A proline on one of the target's strands lay at the centre of this binding site, with a phenylalanine, a methionine and a histidine from the binder gathered around its ring. The target was a putative Se/S carrier protein-like domain-containing protein from Treponema, or possibly one domain of it, and its partner was an 87-residue minibinder.

Target sequence: MNYIITFGTTTAAIQCDSMIKADPINAKLVPIPGFLKAGCGFACLFQNAQKEEVESWIGKNNISYETLIEVIYENGLISPKA

Starting binder: MTLERLEELFEKAAETVTREDFEDFFMGLQDLEGGEMIKAHDTYKDRIIERVLASSKSHEDKRAMFEYLIENGLVQNRGALRSFLAQ

Folding the sequences together gives this model.
């Protein structure tokens, strides 16, 4: 499954990106999809993960985020899971 | 992904103004390291608006393209783009 987390600030997004490098997980920063509302224009996409894996990684690395949602990620495009 | 290759993908997308070429550009943008991706996004967002508005596409085709671009976070519905979409 694929998950996205949103951030209140660009600083929080950059800190998350630093943690992806320090404690690797299949994730990357992306522009926030238009169907989401957030405090900054960037989000983190976690690919091919279980929700529990994402939540554990977030907690372990003290990631400051606003929202965690499941999404569809196909052909580089992020869409809501209906 | 290199910044040089990303520029090539952008120029193709800006020339053709097609969903397929913007998808290739967007995939390239997402493949950048996160700090570089943020900087590149900031650089390209206004250039995208300028090139799509300047294209020979119809008003309807430009509107459809901008809806796609907004949906994927490549541009923001504000400023000149908001004015265009209000027409």
């Amino acid at each position: 499954m694929n998950y996205i987390i949103t951030f209140g600030t660009t600083t929080a997004a950059i800190q998350c990106d630093s943690m992806i490098k320090a404690d690797p997980i299949n994730a990357k920063l992306v522009p926030i999809p238009g169907f989401l509302k957030a405090g900054c224009g960037f989000a983190c996409l976690f690919q091919n993960a279980q929700k529990e894996e994402v939540e554990s990684w977030i907690g372990k690395n003290n990631i400051s985020y606003e929202t965690l949602i499941e999404v569809i990620y196909e052909n580089g495009l992020i869409s809501p899971k209906a | 992904m290199t910044l040089e290759r990303l520029e090539e993908l952008f120029e193709k997308a800006a020339e053709t103004v097609t969903r397929e070429d913007f998808e290739d550009f967007f995939m390239g943008l997402q493949d950048l390291e996160g700090g570089e991706m943020i900087k590149a996004h900031d650089t390209y967002k206004d250039r995208i608006i300028e090139r799509v508005l300047a294209s020979s596409k119809s008003h309807e085709d430009k509107r459809a393209m901008f809806e796609y671009l907004i949906e994927n976070g490549l541009v923001q519905n504000r400023g000149a783009l908001r004015s265009f979409l209000a027409q």

That proline was P31. The binder's second helix ran past it toward target N75, G76 and L77, its third helix covered a nonpolar patch around target F42, and its fourth reached the target loop at G34. Each mutant was compared with the reference, meaning the best design up to that point. All structures and binding effects here are computed, and it would take experiments to confirm them.

The first mutant carried Y68F, in helix 4, where the tyrosine rested against target L77. For this binder, the substitution was predicted to help binding greatly, and it became the reference. The phenylalanine still met L77, and binder Q30 gained a contact with target G76. Shedding a hydroxyl may have suited the nonpolar surroundings in this particular sequence, though such modest contact changes hardly explain the size of the gain.

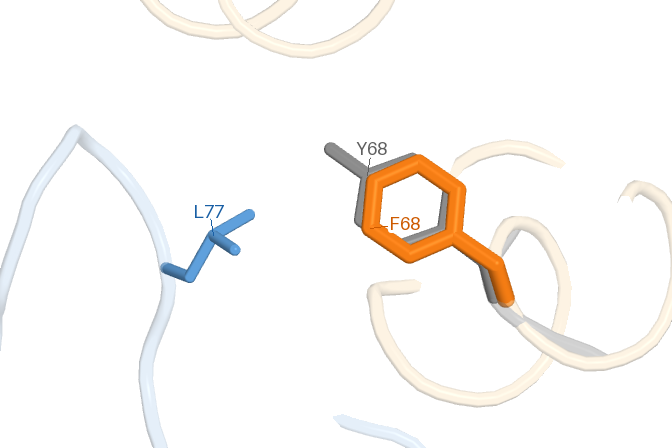
Y68F beside target L77, with the old side chain in gray, the new one in orange and the target in blue. Here and below, any dashes link polar atoms that lie close in one sampled model; some don't hold up in repeat predictions, and the text doesn't count them.

H41M replaced a helix 3 histidine that lay against target P31 and F42. The modelled interaction was badly undermined by the change, so histidine stayed. Methionine reached the same partners, which leaves the loss unexplained by contacts alone. Perhaps the compact, polar ring fitted this spot in a way that a flexible chain could not.

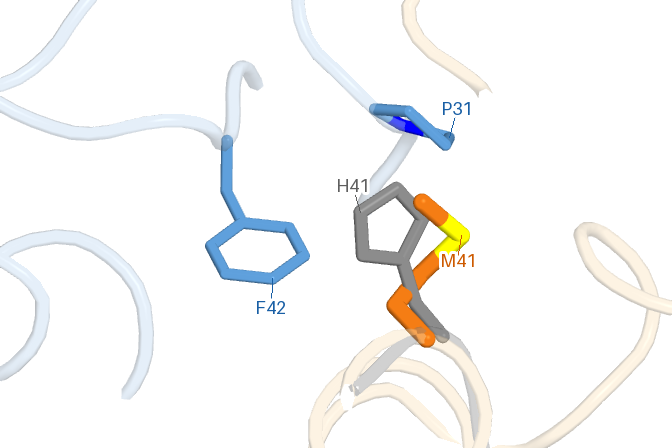
H41M with target P31 and F42.

G35S added a small side chain in helix 3, where the glycine only grazed target D17. The mutant came out as affinity-preserving in the prediction and was not carried forward. Serine stayed just as marginal to the interface, suggesting that there was room for it but little for it to do.

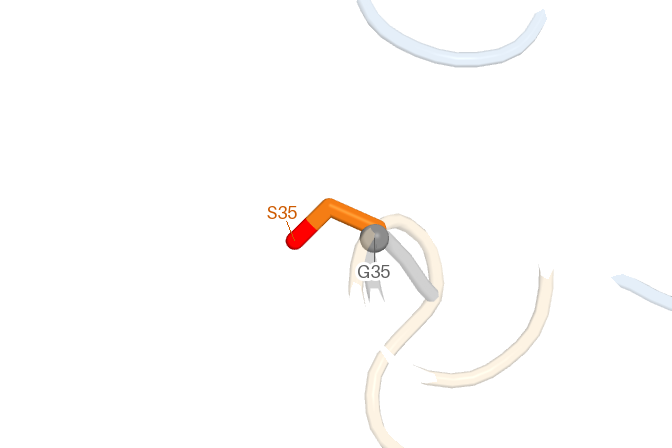
G35S, with no target residue near enough to be drawn.

E71P altered a helix 4 glutamate whose backbone formed a hydrogen bond with the backbone of target G34. For this mutant, the predicted affinity declined, and the reference stood. The hydrogen bond survived, so the cost may have come from within the binder, since proline's rigid ring tends to strain a helix.

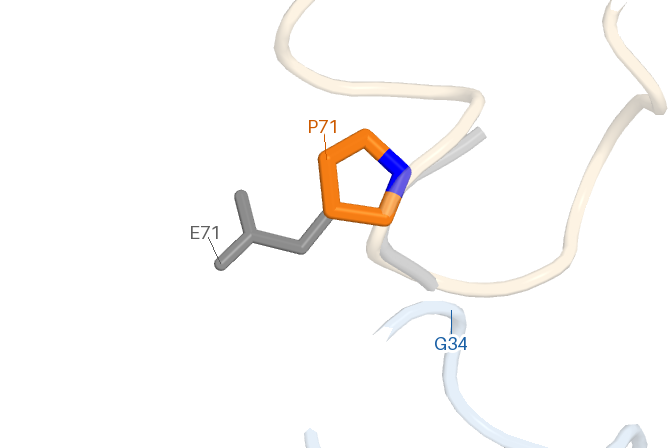
E71P next to target G34.

F26Y put a hydroxyl on the helix 2 phenylalanine that sat against target P31 and L77. It was computed to be binding-neutral, and phenylalanine was retained. Tyrosine kept both partners. Nearby, binder Q30 gained a hydrogen bond to target K28 but left its packing against G76, while binder M27 and N72 lost touch with target N75 and L77, respectively. These shifts may have roughly cancelled.

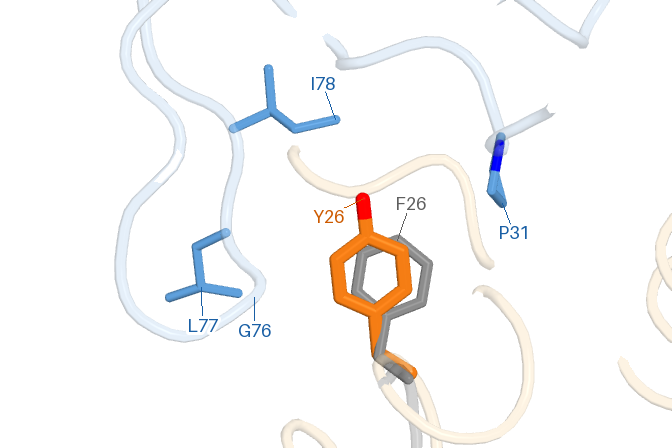
F26Y among target P31, G76, L77 and I78.

L29E placed an acid in helix 2, where the binder's leucine made only glancing contact with target P31. The substitution severely undermined the predicted interaction and was dropped. No reliable bound arrangement emerged, so there were no new contacts to read. A leucine with so little hold on the target may serve the binder's own core, where a charge would be costly.

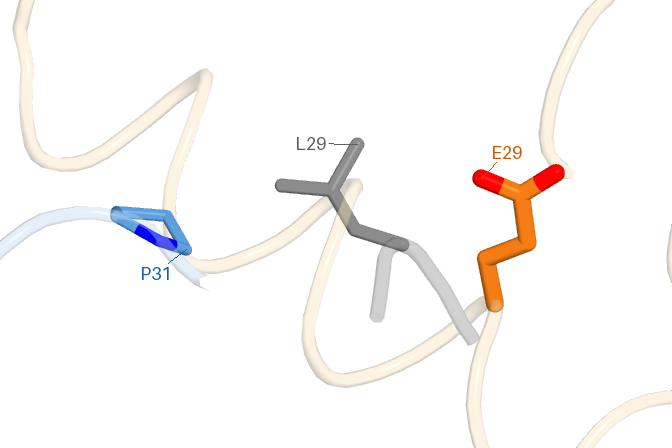
Binder L29E near target P31.

G34R swapped a helix 3 glycine of the binder, just within reach of target D17 and L29, for arginine. This mutant was predicted to be strongly affinity-lowering and was set aside. Its position on the target could not be established with confidence. Glycine lets a helix approach another surface closely, and there was plausibly no space for a long side chain.

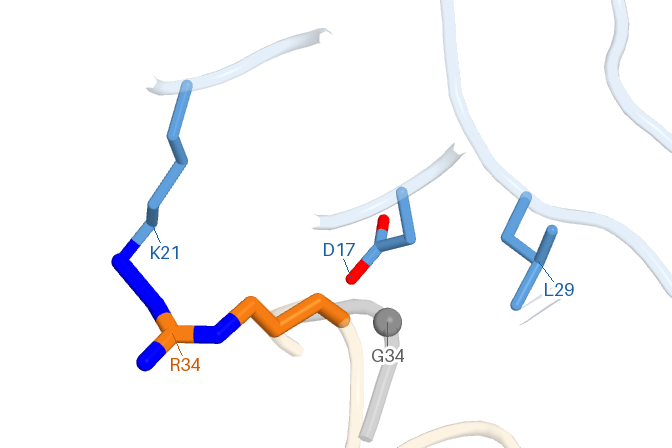
Binder G34R with target D17, K21 and L29.

E23R reversed the charge of a helix 2 residue that leaned on target L77. The predicted affinity improved, and this mutant, now carrying both Y68F and E23R, became the reference. Arginine kept L77 and also reached target N75, although binder Q30 no longer packed against target G76, nor binder N72 against L77. The longer side chain probably covered this edge of the site better. No new salt bridge appeared, so the role of the charge itself was unclear.

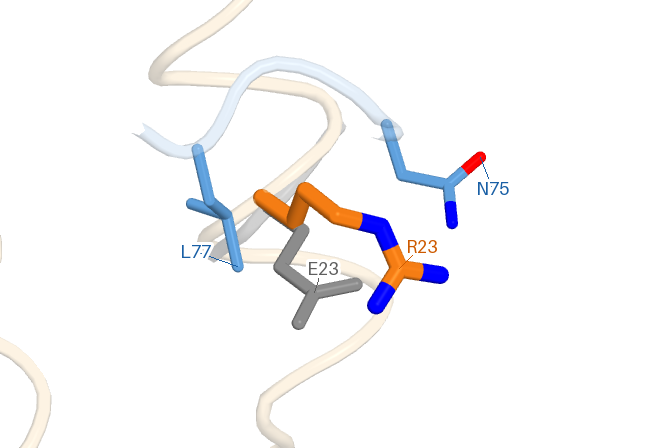
E23R alongside target N75 and L77.

E71S returned to the helix 4 glutamate that bonded to target G34 through its backbone. For this binder, serine was expected to be binding-neutral, and the reference was unchanged. The hydrogen bond persisted, as one between backbones can when the side chain changes. Together with the proline result, this suggested that local backbone geometry mattered more here than the acid.

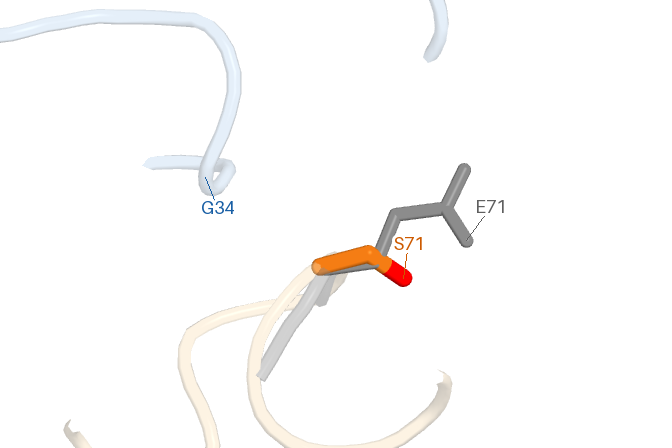
E71S next to target G34.

F26D exchanged the helix 2 ring lying against target P31 and L77 for a short acid. With this substitution, the computed interaction was deeply undermined, and the mutant went no further. No dependable complex was obtained. Pressing aspartate against proline and leucine would strip water from its charge without offering a partner, a likely reason for the loss.

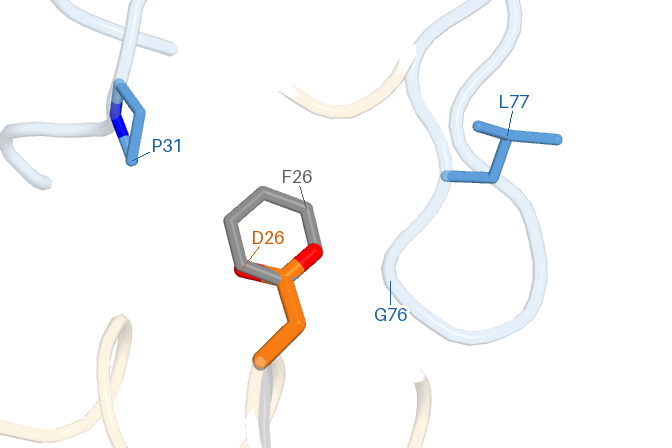
F26D with target P31, G76 and L77.

F68Y restored the original tyrosine in helix 4, where phenylalanine touched target L77. The reversal was predicted to be affinity-preserving, and the reference kept F68. Tyrosine also touched L77, and binder N72 regained its own contact with that leucine. Given the large effect of Y68F earlier, this was a surprise. R23 had arrived in between, so the preference may depend on the surrounding sequence, but the contacts did not settle why.

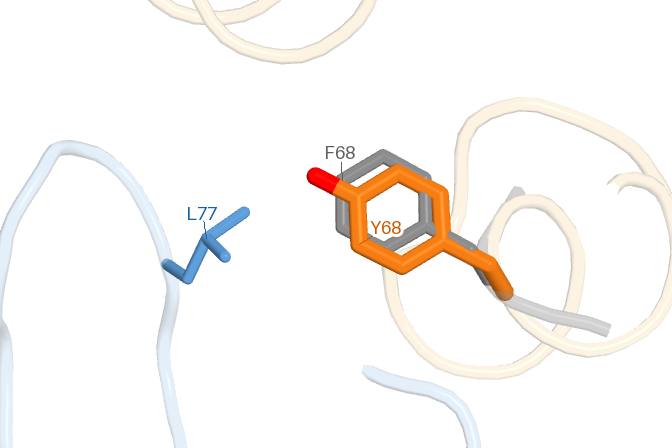
F68Y beside target L77.

L29Y introduced an aromatic ring at the binder's helix 2 leucine, which only brushed target P31. The predicted affinity declined steeply, and leucine remained. As with glutamate, the binder could not be placed on the target with any certainty. That both a charged and a bulky replacement fared so poorly hinted at a snug nonpolar space, perhaps between the binder's helices.

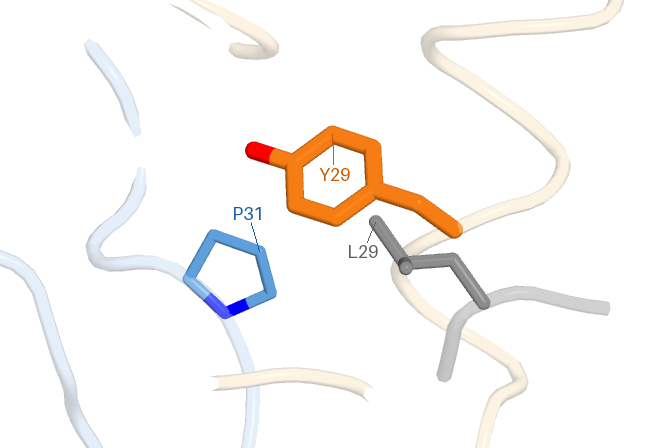
Binder L29Y near target P31.

E33Y changed the loop between helices 2 and 3. The glutamate there lay against target K21 and formed a salt bridge with it, while also sitting near the like charge of target D17. Tyrosine was predicted to hinder binding severely and was rejected. The mutant yielded no trustworthy bound structure. Losing the salt bridge may have outweighed any relief from repulsion, or the ring may simply have been too large.

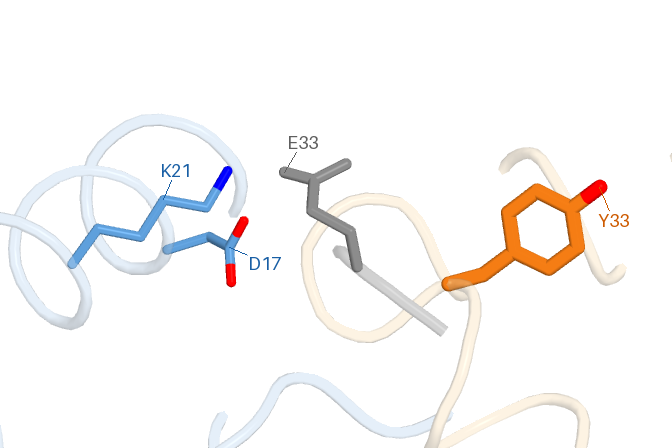
E33Y overlaid on the reference's bound position, with target D17 and K21.

M27E replaced a helix 2 methionine that stretched across target N75 and G76. Owing to this substitution, the modelled interaction was weakened, so methionine was kept. Glutamate held on to G76 but lost N75. An uncharged, flexible chain probably lies along this loop more comfortably than a carboxylate that prefers water.

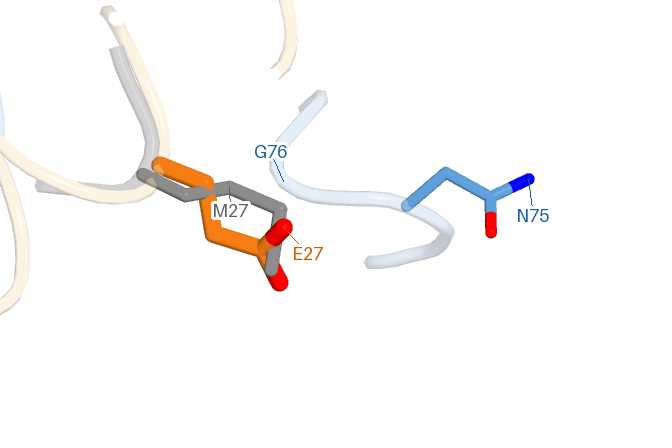
M27E against target N75 and G76.

I38V trimmed a carbon from the helix 3 isoleucine, which in the reference contacted target I14 and F42. The mutant was computed to be affinity-preserving and was not adopted. Valine met both residues too, so a slightly smaller branched side chain appeared sufficient for this nonpolar patch.

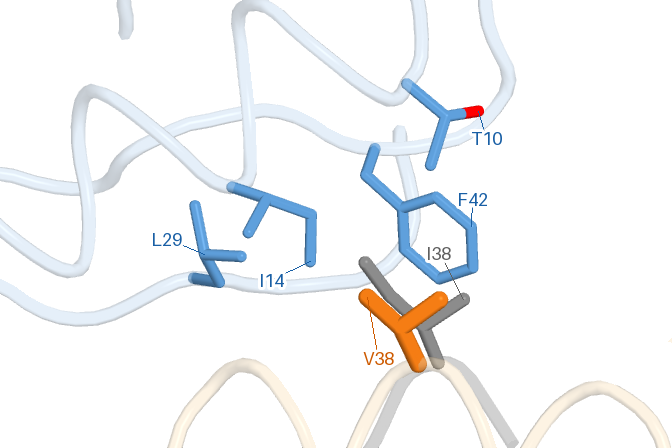
I38V among target T10, I14, L29 and F42.

F26L put a branched aliphatic side chain in place of the helix 2 ring that spanned target P31 and L77. For this mutant, the expected affinity improved, and L26 joined R23 and F68 in a new reference. Leucine kept P31 but gave up L77, as did binder F68, while binder I38 picked up target L29. The smaller residue may have let helix 3 settle more closely, making fit around the proline worth more than reach toward L77.

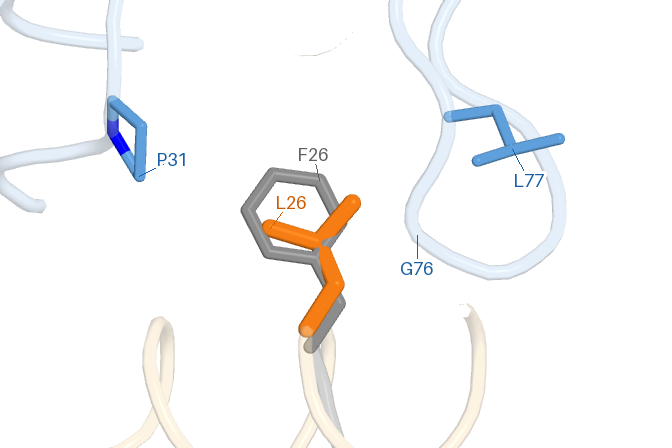
F26L with target P31, G76 and L77.

L26V shortened that leucine, whose partner was target P31. Valine was predicted to hinder binding, and leucine held its place. The new side chain lost P31 and merely skimmed target G76, although binder F68 returned to target L77. Valine was probably too short to reach the proline, and its branching next to the backbone is also less favorable in a helix.

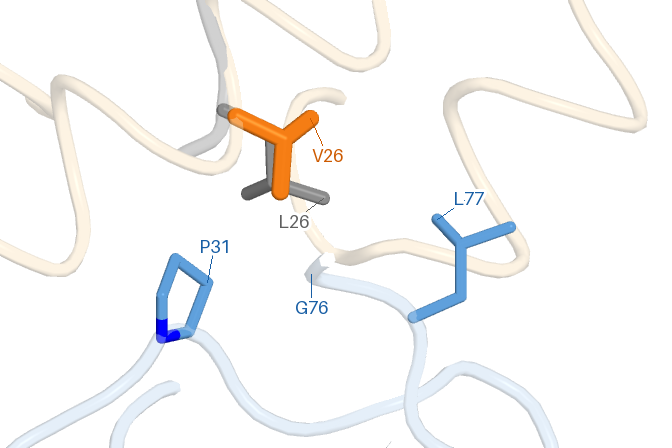
L26V with target P31, G76 and L77.

H41F set a larger, nonpolar ring where the helix 3 histidine touched target P31 and F42. The predicted interaction was undermined by the exchange, and histidine again stayed. Phenylalanine retained F42 but lost P31, while binder F68 regained target L77. With methionine also disfavored, the position seemed to need histidine's particular size or polarity.

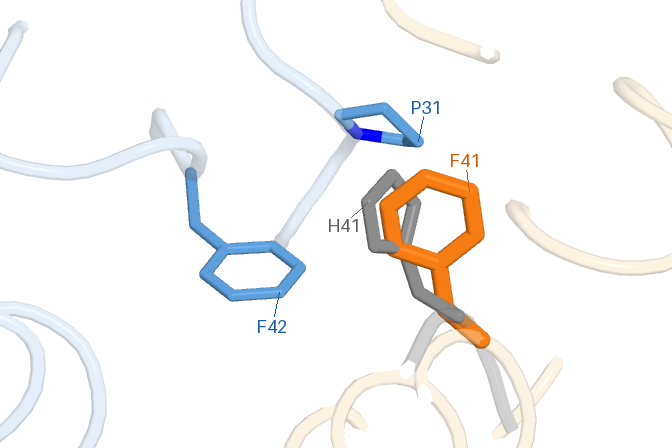
H41F with target P31 and F42.

L26Q gave the helix 2 position facing target P31 a polar amide in place of leucine. In the prediction, this mutant was sharply affinity-lowering, and it was discarded. Glutamine left P31 and made only faint contact with target G76 and L77. Binder Q30 gained a contact with P31 but lost its hydrogen bond to target Y73, and binder M27 let go of target N75. Removing the nonpolar contact apparently unsettled its neighbors along the helix.

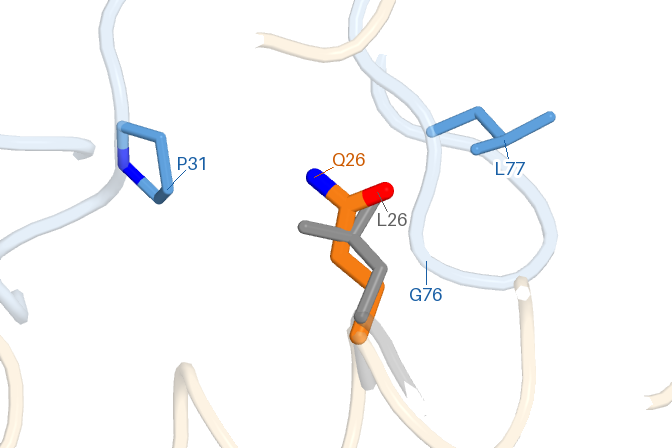
L26Q with target P31, G76 and L77.

The best design overall combined E23R, F26L and Y68F. It was predicted to bind far better than the starting binder, and its interface was modelled with confidence.

Final binder: MTLERLEELFEKAAETVTREDFRDFLMGLQDLEGGEMIKAHDTYKDRIIERVLASSKSHEDKRAMFEFLIENGLVQNRGALRSFLAQ

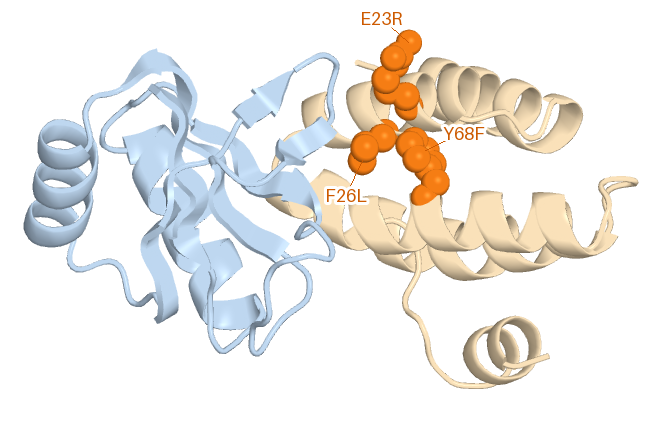
The final complex, with the target in pale blue, the binder in pale orange and the side chains changed by E23R, F26L and Y68F as orange spheres.

The predictions favor a binder that fits closely around target P31 and F42. At binder position 26, leucine did best, aromatic rings were workable, valine fell short of leucine, and glutamine or aspartate cost a great deal. Position 41 preferred histidine to methionine or phenylalanine, and position 38 accepted either isoleucine or valine. Binder M37 spanned target L29, V30, P31 and F42, though it was never varied.

Around that centre, the favored design laid long side chains, R23 and M27, against the target loop at N75, and kept E33 paired with target K21. Binder Q30 formed hydrogen bonds to target Y73 and the G76 backbone, and binder D31 formed a salt bridge with target K28, but neither was tested by substitution. Position 71 worked through its backbone and took glutamate or serine. Phenylalanine was a safe choice at 68, although its advantage over tyrosine vanished once R23 was present.

The predictions argue against an acid at binder position 27, tyrosine at 33 and proline at 71. They also favor preserving the binder's L29 and G34, which scarcely met the target yet tolerated none of the charged or bulky replacements tried.